# Mutating a nanobody against a BrnT family toxin

Target, a BrnT family toxin: MEYEWDEAKRLSNIEKHRVDLLDALLMFESWVFTELDDRFDYGEARFRSTGMVDGVCYVLIHAERDGRKRLISAWRGGRRDQRKYQAGYARRDQSDER

Starting nanobody, numbered sequentially along the chain: QVQLVESGGGLVQPRGSLRLSCAASGFIFDRWIVSWYRQAPGKEREMVSTIFEAFGIINYSDSVKGRFTISRDNAKNTVYLHMNSLKPEDTAVYYCNAKRGLDSPWGQGTQVTVSS

A model of the two together, with the target as the first chain:
């Protein structure tokens, strides 16, 4: 997996949301809840991932194409995001019963 | 607590080379984001290069691509910036930053001066 981002957007994301896009990547070391980010067609699939880093919930918008993950924006998940994550986490093995 | 010390700066002629070192006094794990920044007099600090080894990330600003190389020696707990084909506009104080969540120590900086 290759990663890419716009450095100016990384800095603005820190200023606006107090979250570094690169710190948000740590969520992928654990289970993440991922869904399609579906409001626009940019010629690429865009995703919204919700995950945990050191007990803190983050949301990351990313696009994936040709083995690349482009980091678009990230912020701390609110209560709704945390509940969605916890519900998905509690059921993560039910669809894969083995 | 991680403390960072930069070294390797100096005065160099155009097209010359330097290697900067960022030595950590604490242990820097592959999950730390390590970056070189620079700040010329009267200008804002700008990112030069970033390494995030846990994800195989190495990135460069457009102004240094093809001329600078970042590398990490985990055994020495040190990150390097190899600077080649130096230009007068590369003149700045170069800072090392290591970041893990809220923990984001900076080094004191090392001066690089490329004669015009």
């Amino acid at each position: 997996m290759e990663y890419e981002w716009d450095e100016a957007k990384r800095l603005s994301n820190i200023e606006k949301h107090r979250v570094d896009l690169l710190d948000a990547l740590l969520m992928f070391e654990s289970w993440v809840f991922t869904e399609l980010d579906d409001r626009f067609d940019y010629g690429e699939a865009r995703f919204r991932s919700t995950g945990m880093v050191d007990g803190v919930c983050y949301v990351l918008i990313h696009a994936e194409r040709d083995g690349r993950k482009r980091l678009i924006s990230a912020w701390r998940g609110g209560r709704r995001d945390q509940r969605k994550y916890q519900a998905g986490y509690a059921r993560r093995d039910q669809s894969d019963e083995r | 607590q991680v403390q960072l010390v930069e070294s390797g700066g100096g005065l160099v002629q155009p097209r010359g080379s330097l290697r900067l070192s960022c030595a950590a006094s604490g242990f820097i794990f592959d999950r730390w984001i390590v970056s070189w920044y620079r700040q010329a007099p009267g200008k804002e600090r700008e990112m030069v290069s970033t390494i995030f080894e846990a994800f195989g990330i190495i990135n460069y600003s457009d102004s240094v691509k093809g001329r600078f190389t970042i590398s990490r020696d985990n055994a020495k707990n040190t990150v390097y910036l190899h600077m080649n084909s130096l230009k007068p506009e590369d003149t700045a104080v170069y800072y090392c930053n290591a970041k893990r969540g809220l923990d984001s120590p900076w080094g004191q900086g090392t001066q690089v001066t490329v004669s015009s």

All structures and binding outcomes here are computational predictions, and none comes from an assay.

## CDR3 beside the target's helix

Against the target, the p.Gly101Leu variant is predicted to perform far better than the starting design. Gly101, in the binder's CDR3, only grazes the target's Asp23. Leucine rests against target Asp23, Leu26 and Val53, and its backbone hydrogen-bonds to Asp23. Covering this partly hydrophobic surface probably explains the gain, even though the binder's framework Met47 leaves target Glu7. This variant becomes the parent.

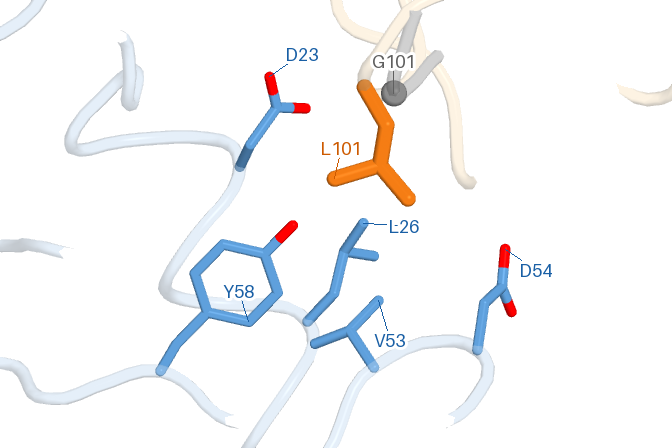
p.Gly101Leu near target Asp23, Leu26, Val53 and Asp54, with the old side chain gray, the new one orange and target residues blue. The close-ups each come from a single predicted structure, whose polar contacts are dashed; only those that persist from model to model count as bonds in the text.

## Across the three CDR loops

Once p.Arg31Asn/p.Phe55Leu is introduced, the predicted interaction with the target weakens sharply. In CDR1, Arg31 forms a salt bridge with target Glu29, which the short, neutral asparagine hardly reaches. In CDR2, Phe55 lies against target Tyr3, Leu25 and Leu26, whereas leucine exchanges Leu26 for Phe28 and Glu29. Either mutation could be responsible, and the parent stays.

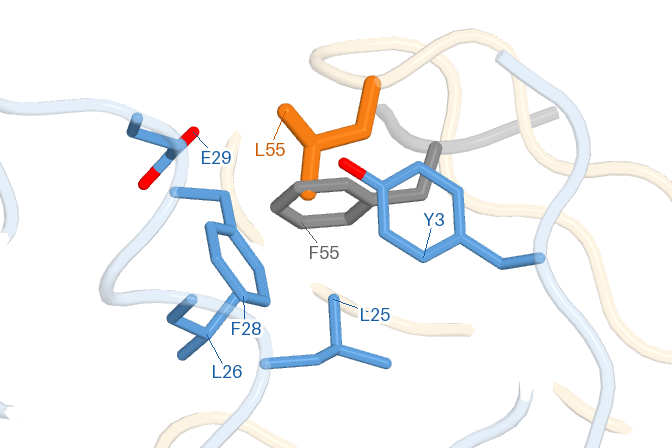
p.Phe55Leu among target Tyr3, Leu25, Leu26, Phe28 and Glu29.

Within the binder, the p.Arg31Pro/p.Phe55Asp change greatly decreases its predicted affinity. The complex cannot be modelled reliably, so the new contacts are unknown. Proline removes the charge that pairs with target Glu29, and aspartate brings a negative charge to a hydrophobic patch. Both are plausible liabilities, and neither is kept.

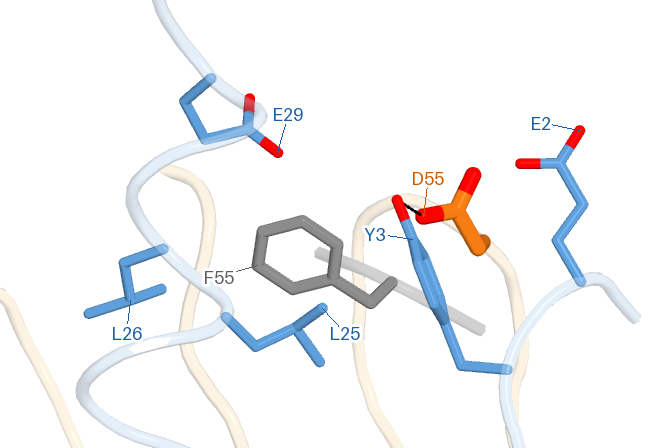
p.Phe55Asp with target Glu2, Tyr3, Leu25, Leu26 and Glu29.

With p.Asp103Arg, the modelled association seems to deteriorate. Neither side chain at this CDR3 position keeps a stable contact with the target, so the contacts do not explain the loss. The parent retains Asp103.

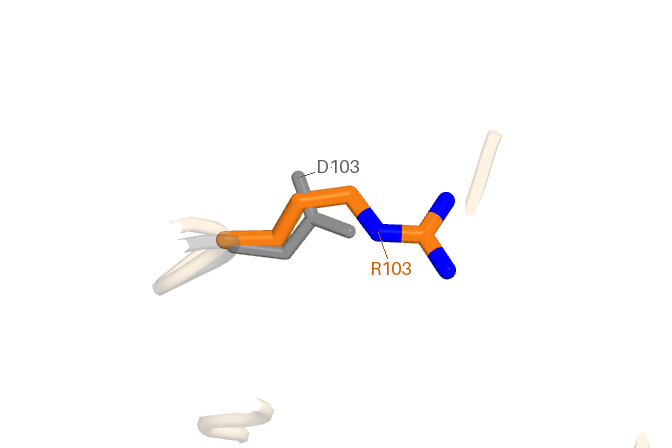
p.Asp103Arg, with no target residue near enough to be drawn.

In comparison to the parent, the binder carrying p.Phe55Met/p.Asn59Ser shows a loss of predicted affinity. Methionine keeps target Leu25 and Leu26 but misses Tyr3, while serine touches target Trp5 as Asn59 does. Binder Phe52 and Leu101 also lose hold of target Leu25 and Leu26, respectively. Thinner hydrophobic coverage may outweigh a new salt bridge from Arg31 to target Asp54. Both mutations are dropped.

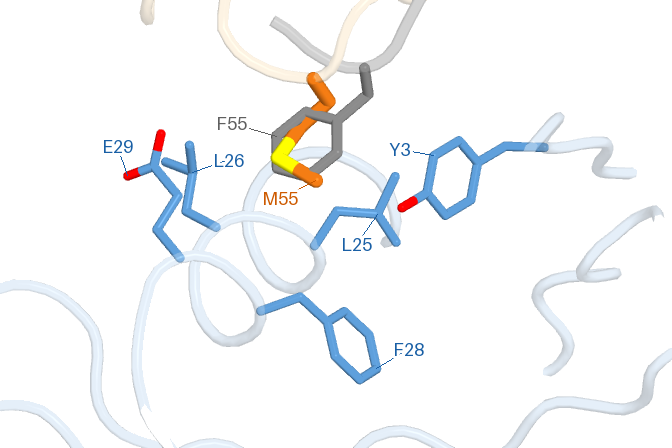
p.Phe55Met beside target Tyr3, Leu25, Leu26, Phe28 and Glu29.

## CDR2 and the target's leucine patch

Against the target, the p.Phe55Leu variant is predicted to perform far worse than the parent. Leucine keeps target Leu25 and reaches Phe28, but gives up Tyr3 and Leu26. The binder shifts on the target, and its Phe52 leaves target Leu22. This mutation alone is enough for a large loss, suggesting that this parent relies on the Phe55 ring to seat CDR2. Phenylalanine stays.

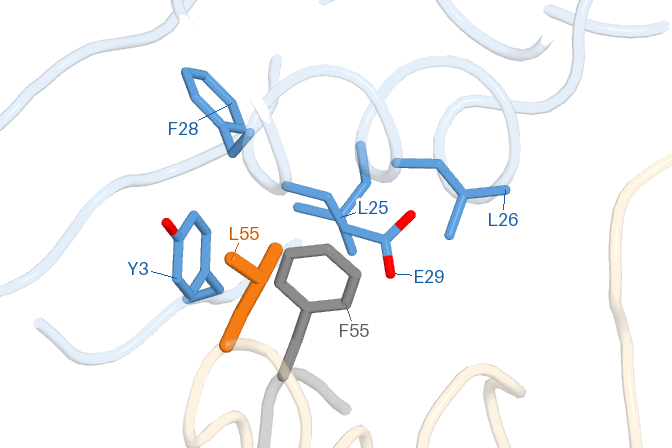
p.Phe55Leu, shown with target Tyr3, Leu25, Leu26, Phe28 and Glu29.

Once p.Ile33Leu/p.Thr50Gly/p.Ile57Tyr is introduced, the predicted interaction weakens greatly, and no dependable binding arrangement emerges. In the parent, CDR1's Ile33 sits against target Leu22 and Asp23. In CDR2, Thr50 skims target Arg10 and Leu22, and Ile57 meets Tyr3 and Trp5. Tyrosine may crowd those rings, or glycine may loosen the binder's backbone, but the effects cannot be separated. The parent is unchanged.

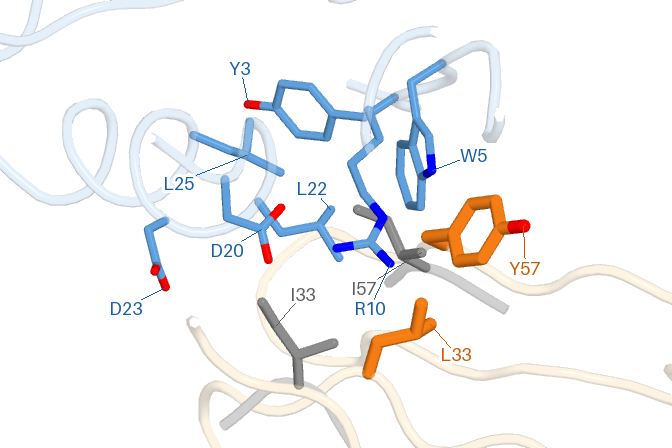
p.Ile57Tyr and p.Ile33Leu near target Tyr3, Trp5, Leu22, Asp23 and Leu25.

Within the binder, the p.Phe52Ile change markedly decreases its predicted affinity. Phe52 spans target Leu22, Leu25 and Leu26, whereas isoleucine only brushes Leu25. Binder Leu101 also comes away from target Leu26 and Val53. With Phe55 still beside it, the smaller residue seems to leave the leucine patch poorly covered. The mutation is set aside.

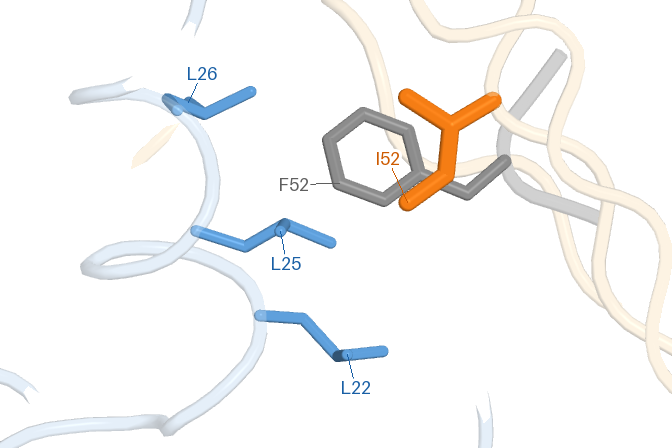
p.Phe52Ile facing target Leu22, Leu25 and Leu26.

With p.Phe52Ile/p.Phe55Leu/p.Leu102Ser, the modelled association seems to improve, and this variant becomes the parent. Ile52 now settles on target Leu22, while Leu55 covers target Leu25, Leu26, Phe28 and Glu29. Binder Arg31 gains a salt bridge to target Asp54, and framework Tyr37 a hydrogen bond to Glu7. However, binder Leu101 lets go of target Asp23, and binder Asp30 approaches the like-charged Glu29.

Each CDR2 mutation is harmful alone, so the smaller side chains may fit only as a pair. CDR3 position 102 has no lasting target contact as leucine or serine, but an indirect contribution cannot be excluded.

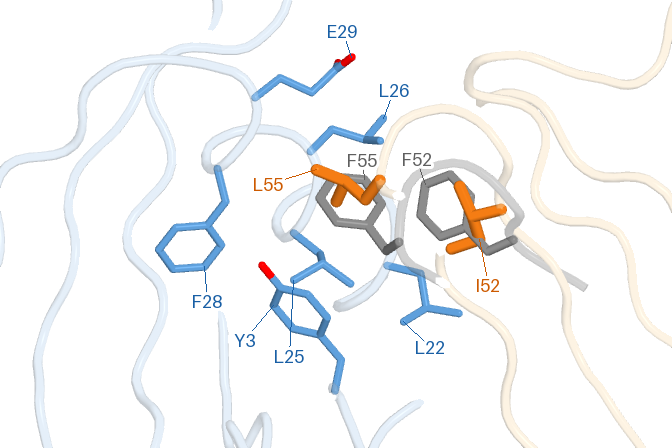
p.Phe55Leu and p.Phe52Ile with target Tyr3, Leu22, Leu25, Leu26, Phe28 and Glu29.

## The target's acidic rim

In comparison to the parent, the binder carrying p.Arg31Asn shows a loss of predicted affinity. Arg31 leans on target Leu26 and forms salt bridges with both Glu29 and Asp54. Asparagine touches and hydrogen-bonds to Glu29, but offers neither the charge nor the reach to link the two acids. That is the likely cost, although binder Ile52 and Ile57 also lose target Leu22 and Trp5. Arginine stays.

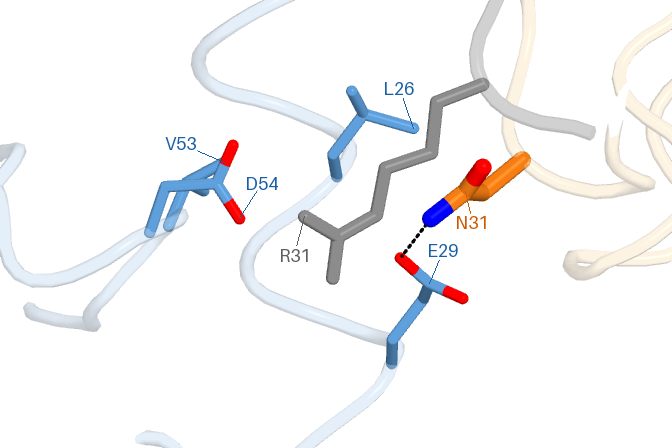
p.Arg31Asn near target Leu26, Glu29, Val53 and Asp54.

Against the target, the p.Ala54Tyr/p.Leu55Trp variant is predicted to perform far worse than the parent. The binder's Ala54, in CDR2, lightly touches target Leu26 and Glu29, and tyrosine lies against Glu29. Trp55 keeps target Leu25, Leu26 and Phe28 but loses Glu29. Binder Arg31 no longer pairs with target Asp54, and Ile57 leaves Leu25. The added bulk may displace these neighbours, though neither ring is tested alone. Neither is carried forward.

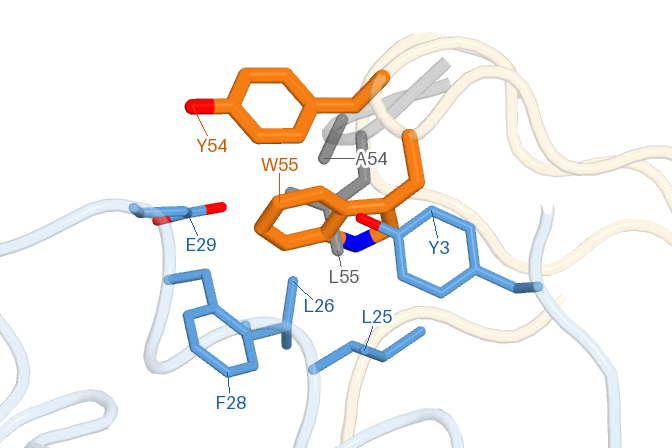
p.Leu55Trp and p.Ala54Tyr beside target Tyr3, Leu25, Leu26, Phe28 and Glu29.

Once p.Arg31Leu/p.Ile57Gly/p.Lys99Leu is introduced, the predicted interaction weakens severely, and the binder's placement becomes uncertain. The leucines cannot replace Arg31's salt bridges to target Glu29 and Asp54, or those from CDR3's Lys99 to target Asp20 and Asp23. Glycine removes the side chain that meets target Tyr3, Trp5 and Leu25. Any of these losses could matter, and the parent stands.

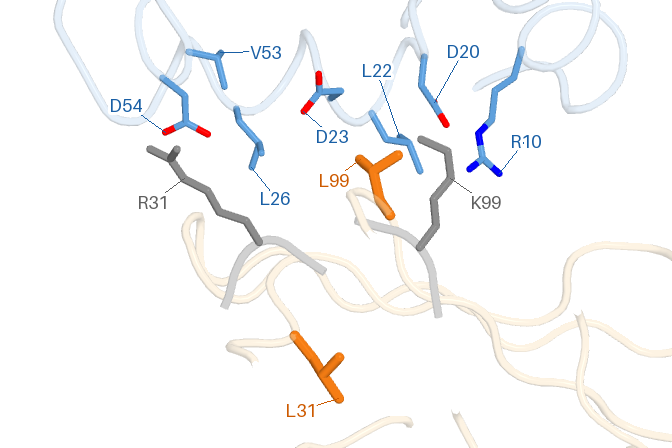
p.Lys99Leu and p.Arg31Leu with target Asp20, Leu22, Asp23, Leu26 and Asp54.

## The target's aromatic edge and the surrounding loops

Within the binder, the p.Ile57Val/p.Asp103Arg change increases its predicted affinity. Valine keeps target Tyr3 and Trp5 while releasing Leu25. Binder Leu55 trades target Leu26 for Tyr3, binder Ala54 closes on Glu29, and Tyr37 loses its hydrogen bond to Glu7. Arg103 still has no stable target contact and is unfavorable alone in an earlier parent. The smaller valine may therefore be helping CDR2 settle, but no variant isolates it. Both mutations enter the parent.

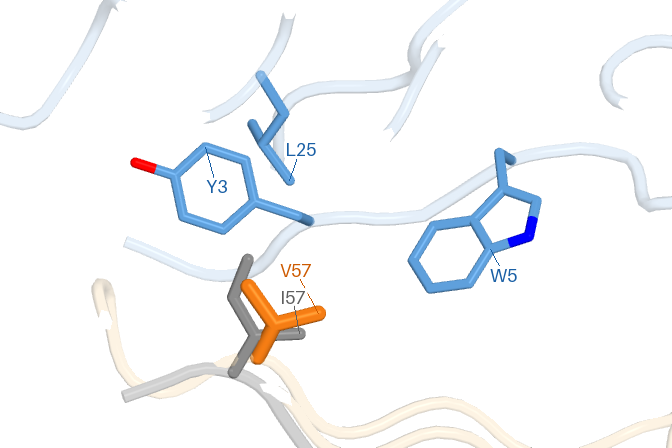
p.Ile57Val next to target Tyr3, Trp5 and Leu25.

With p.Phe29Ser/p.Arg31Lys, the modelled association seems to deteriorate. Lysine preserves the salt bridge to target Glu29 but misses Asp54 and Leu26, so charge alone may not substitute for arginine's broad guanidinium group. The binder's position 29 has no persistent target contact either way, although losing phenylalanine could alter the shape of CDR1. The parent keeps both residues.

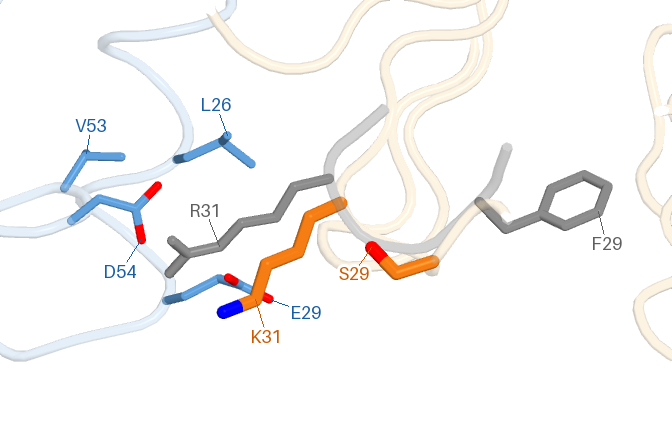
p.Arg31Lys and p.Phe29Ser, with target Leu26, Glu29, Val53 and Asp54.

In comparison to the parent, the binder carrying p.Leu55Thr shows a large loss of predicted affinity. Leu55 reaches target Tyr3, Leu25, Phe28 and Glu29, whereas threonine meets only Leu25 and Leu26. Binder Ala54 also comes off Glu29. Threonine is probably too short and polar to cover this surface, so leucine stays.

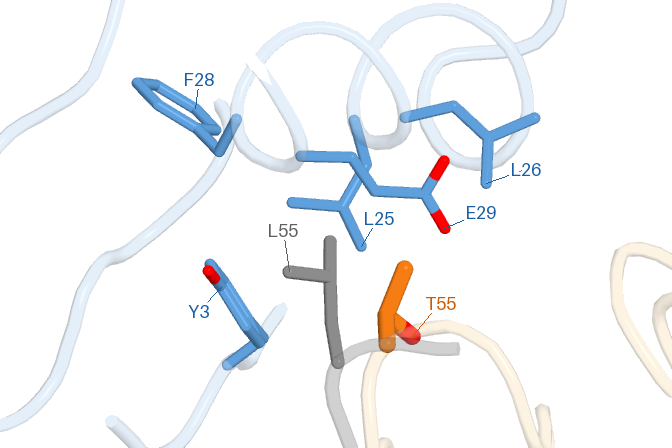
p.Leu55Thr among target Tyr3, Leu25, Leu26, Phe28 and Glu29.

Against the target, the p.Arg31Gln/p.Leu101Ser variant is predicted to perform far worse than the parent. Glutamine touches target Glu29 but makes no salt bridge. Leu101 only skims target Asp54 in this parent, and serine hydrogen-bonds to it. That bond apparently cannot offset the lost charge pairing and hydrophobic bulk, though each mutation's share is unknown. Neither is kept.

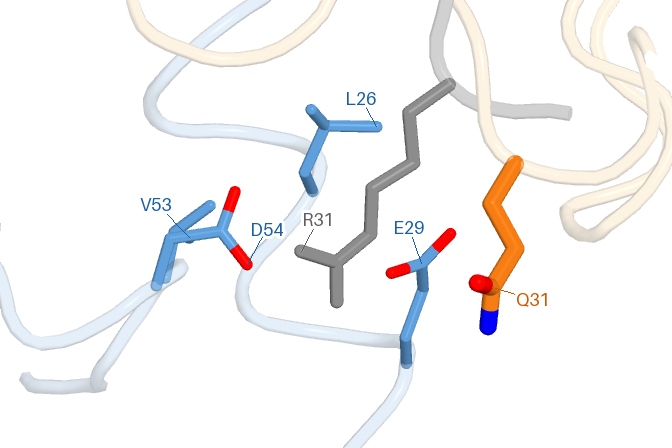
p.Arg31Gln near target Leu26, Glu29, Val53 and Asp54.

## What the predictions favor

The best design overall carries p.Phe52Ile/p.Phe55Leu/p.Ile57Val/p.Gly101Leu/p.Leu102Ser/p.Asp103Arg. Its interface is modelled with confidence, and it is predicted to bind far better than the starting nanobody.

Final sequence: QVQLVESGGGLVQPRGSLRLSCAASGFIFDRWIVSWYRQAPGKEREMVSTIIEALGVINYSDSVKGRFTISRDNAKNTVYLHMNSLKPEDTAVYYCNAKRLSRSPWGQGTQVTVSS

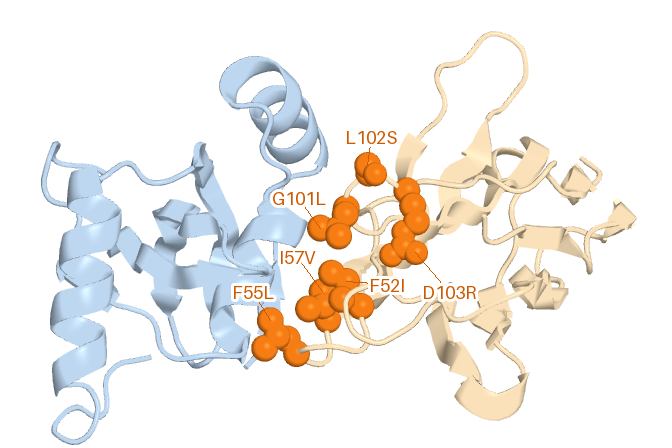
The final complex, with the target pale blue, the binder pale orange and side chains that differ from the start as orange spheres.

The predictions favor a closely fitted hydrophobic centre. Binder Ile33 and Ile52 cover target Leu22, and Leu55 spans target Tyr3, Leu25, Phe28 and Glu29. Binder Val57 meets target Tyr3 and Trp5, with Thr50 and Asn59 also against Trp5 and Met47 against Glu7. Positions 52 and 55 are best chosen together, since shrinking either phenylalanine alone is unfavorable. Leucine is favored over glycine at binder position 101, although its contacts fade in later parents.

Around that centre, the target's acids favor long, positive side chains. Binder Arg31 pairs with target Glu29 and Asp54, Lys99 with Asp20 and Asp23, and Arg100 with Asp54. Every variant that replaces Arg31 is predicted to do worse, while the support for Lys99 and Arg100 rests mainly on their modelled contacts.

The predictions argue against a neutral residue at binder position 31, a short polar one at 55, and bulky rings at 54 and 55 together. They also caution against judging a mutation outside its context, because several that lower predicted affinity alone are part of improved combinations.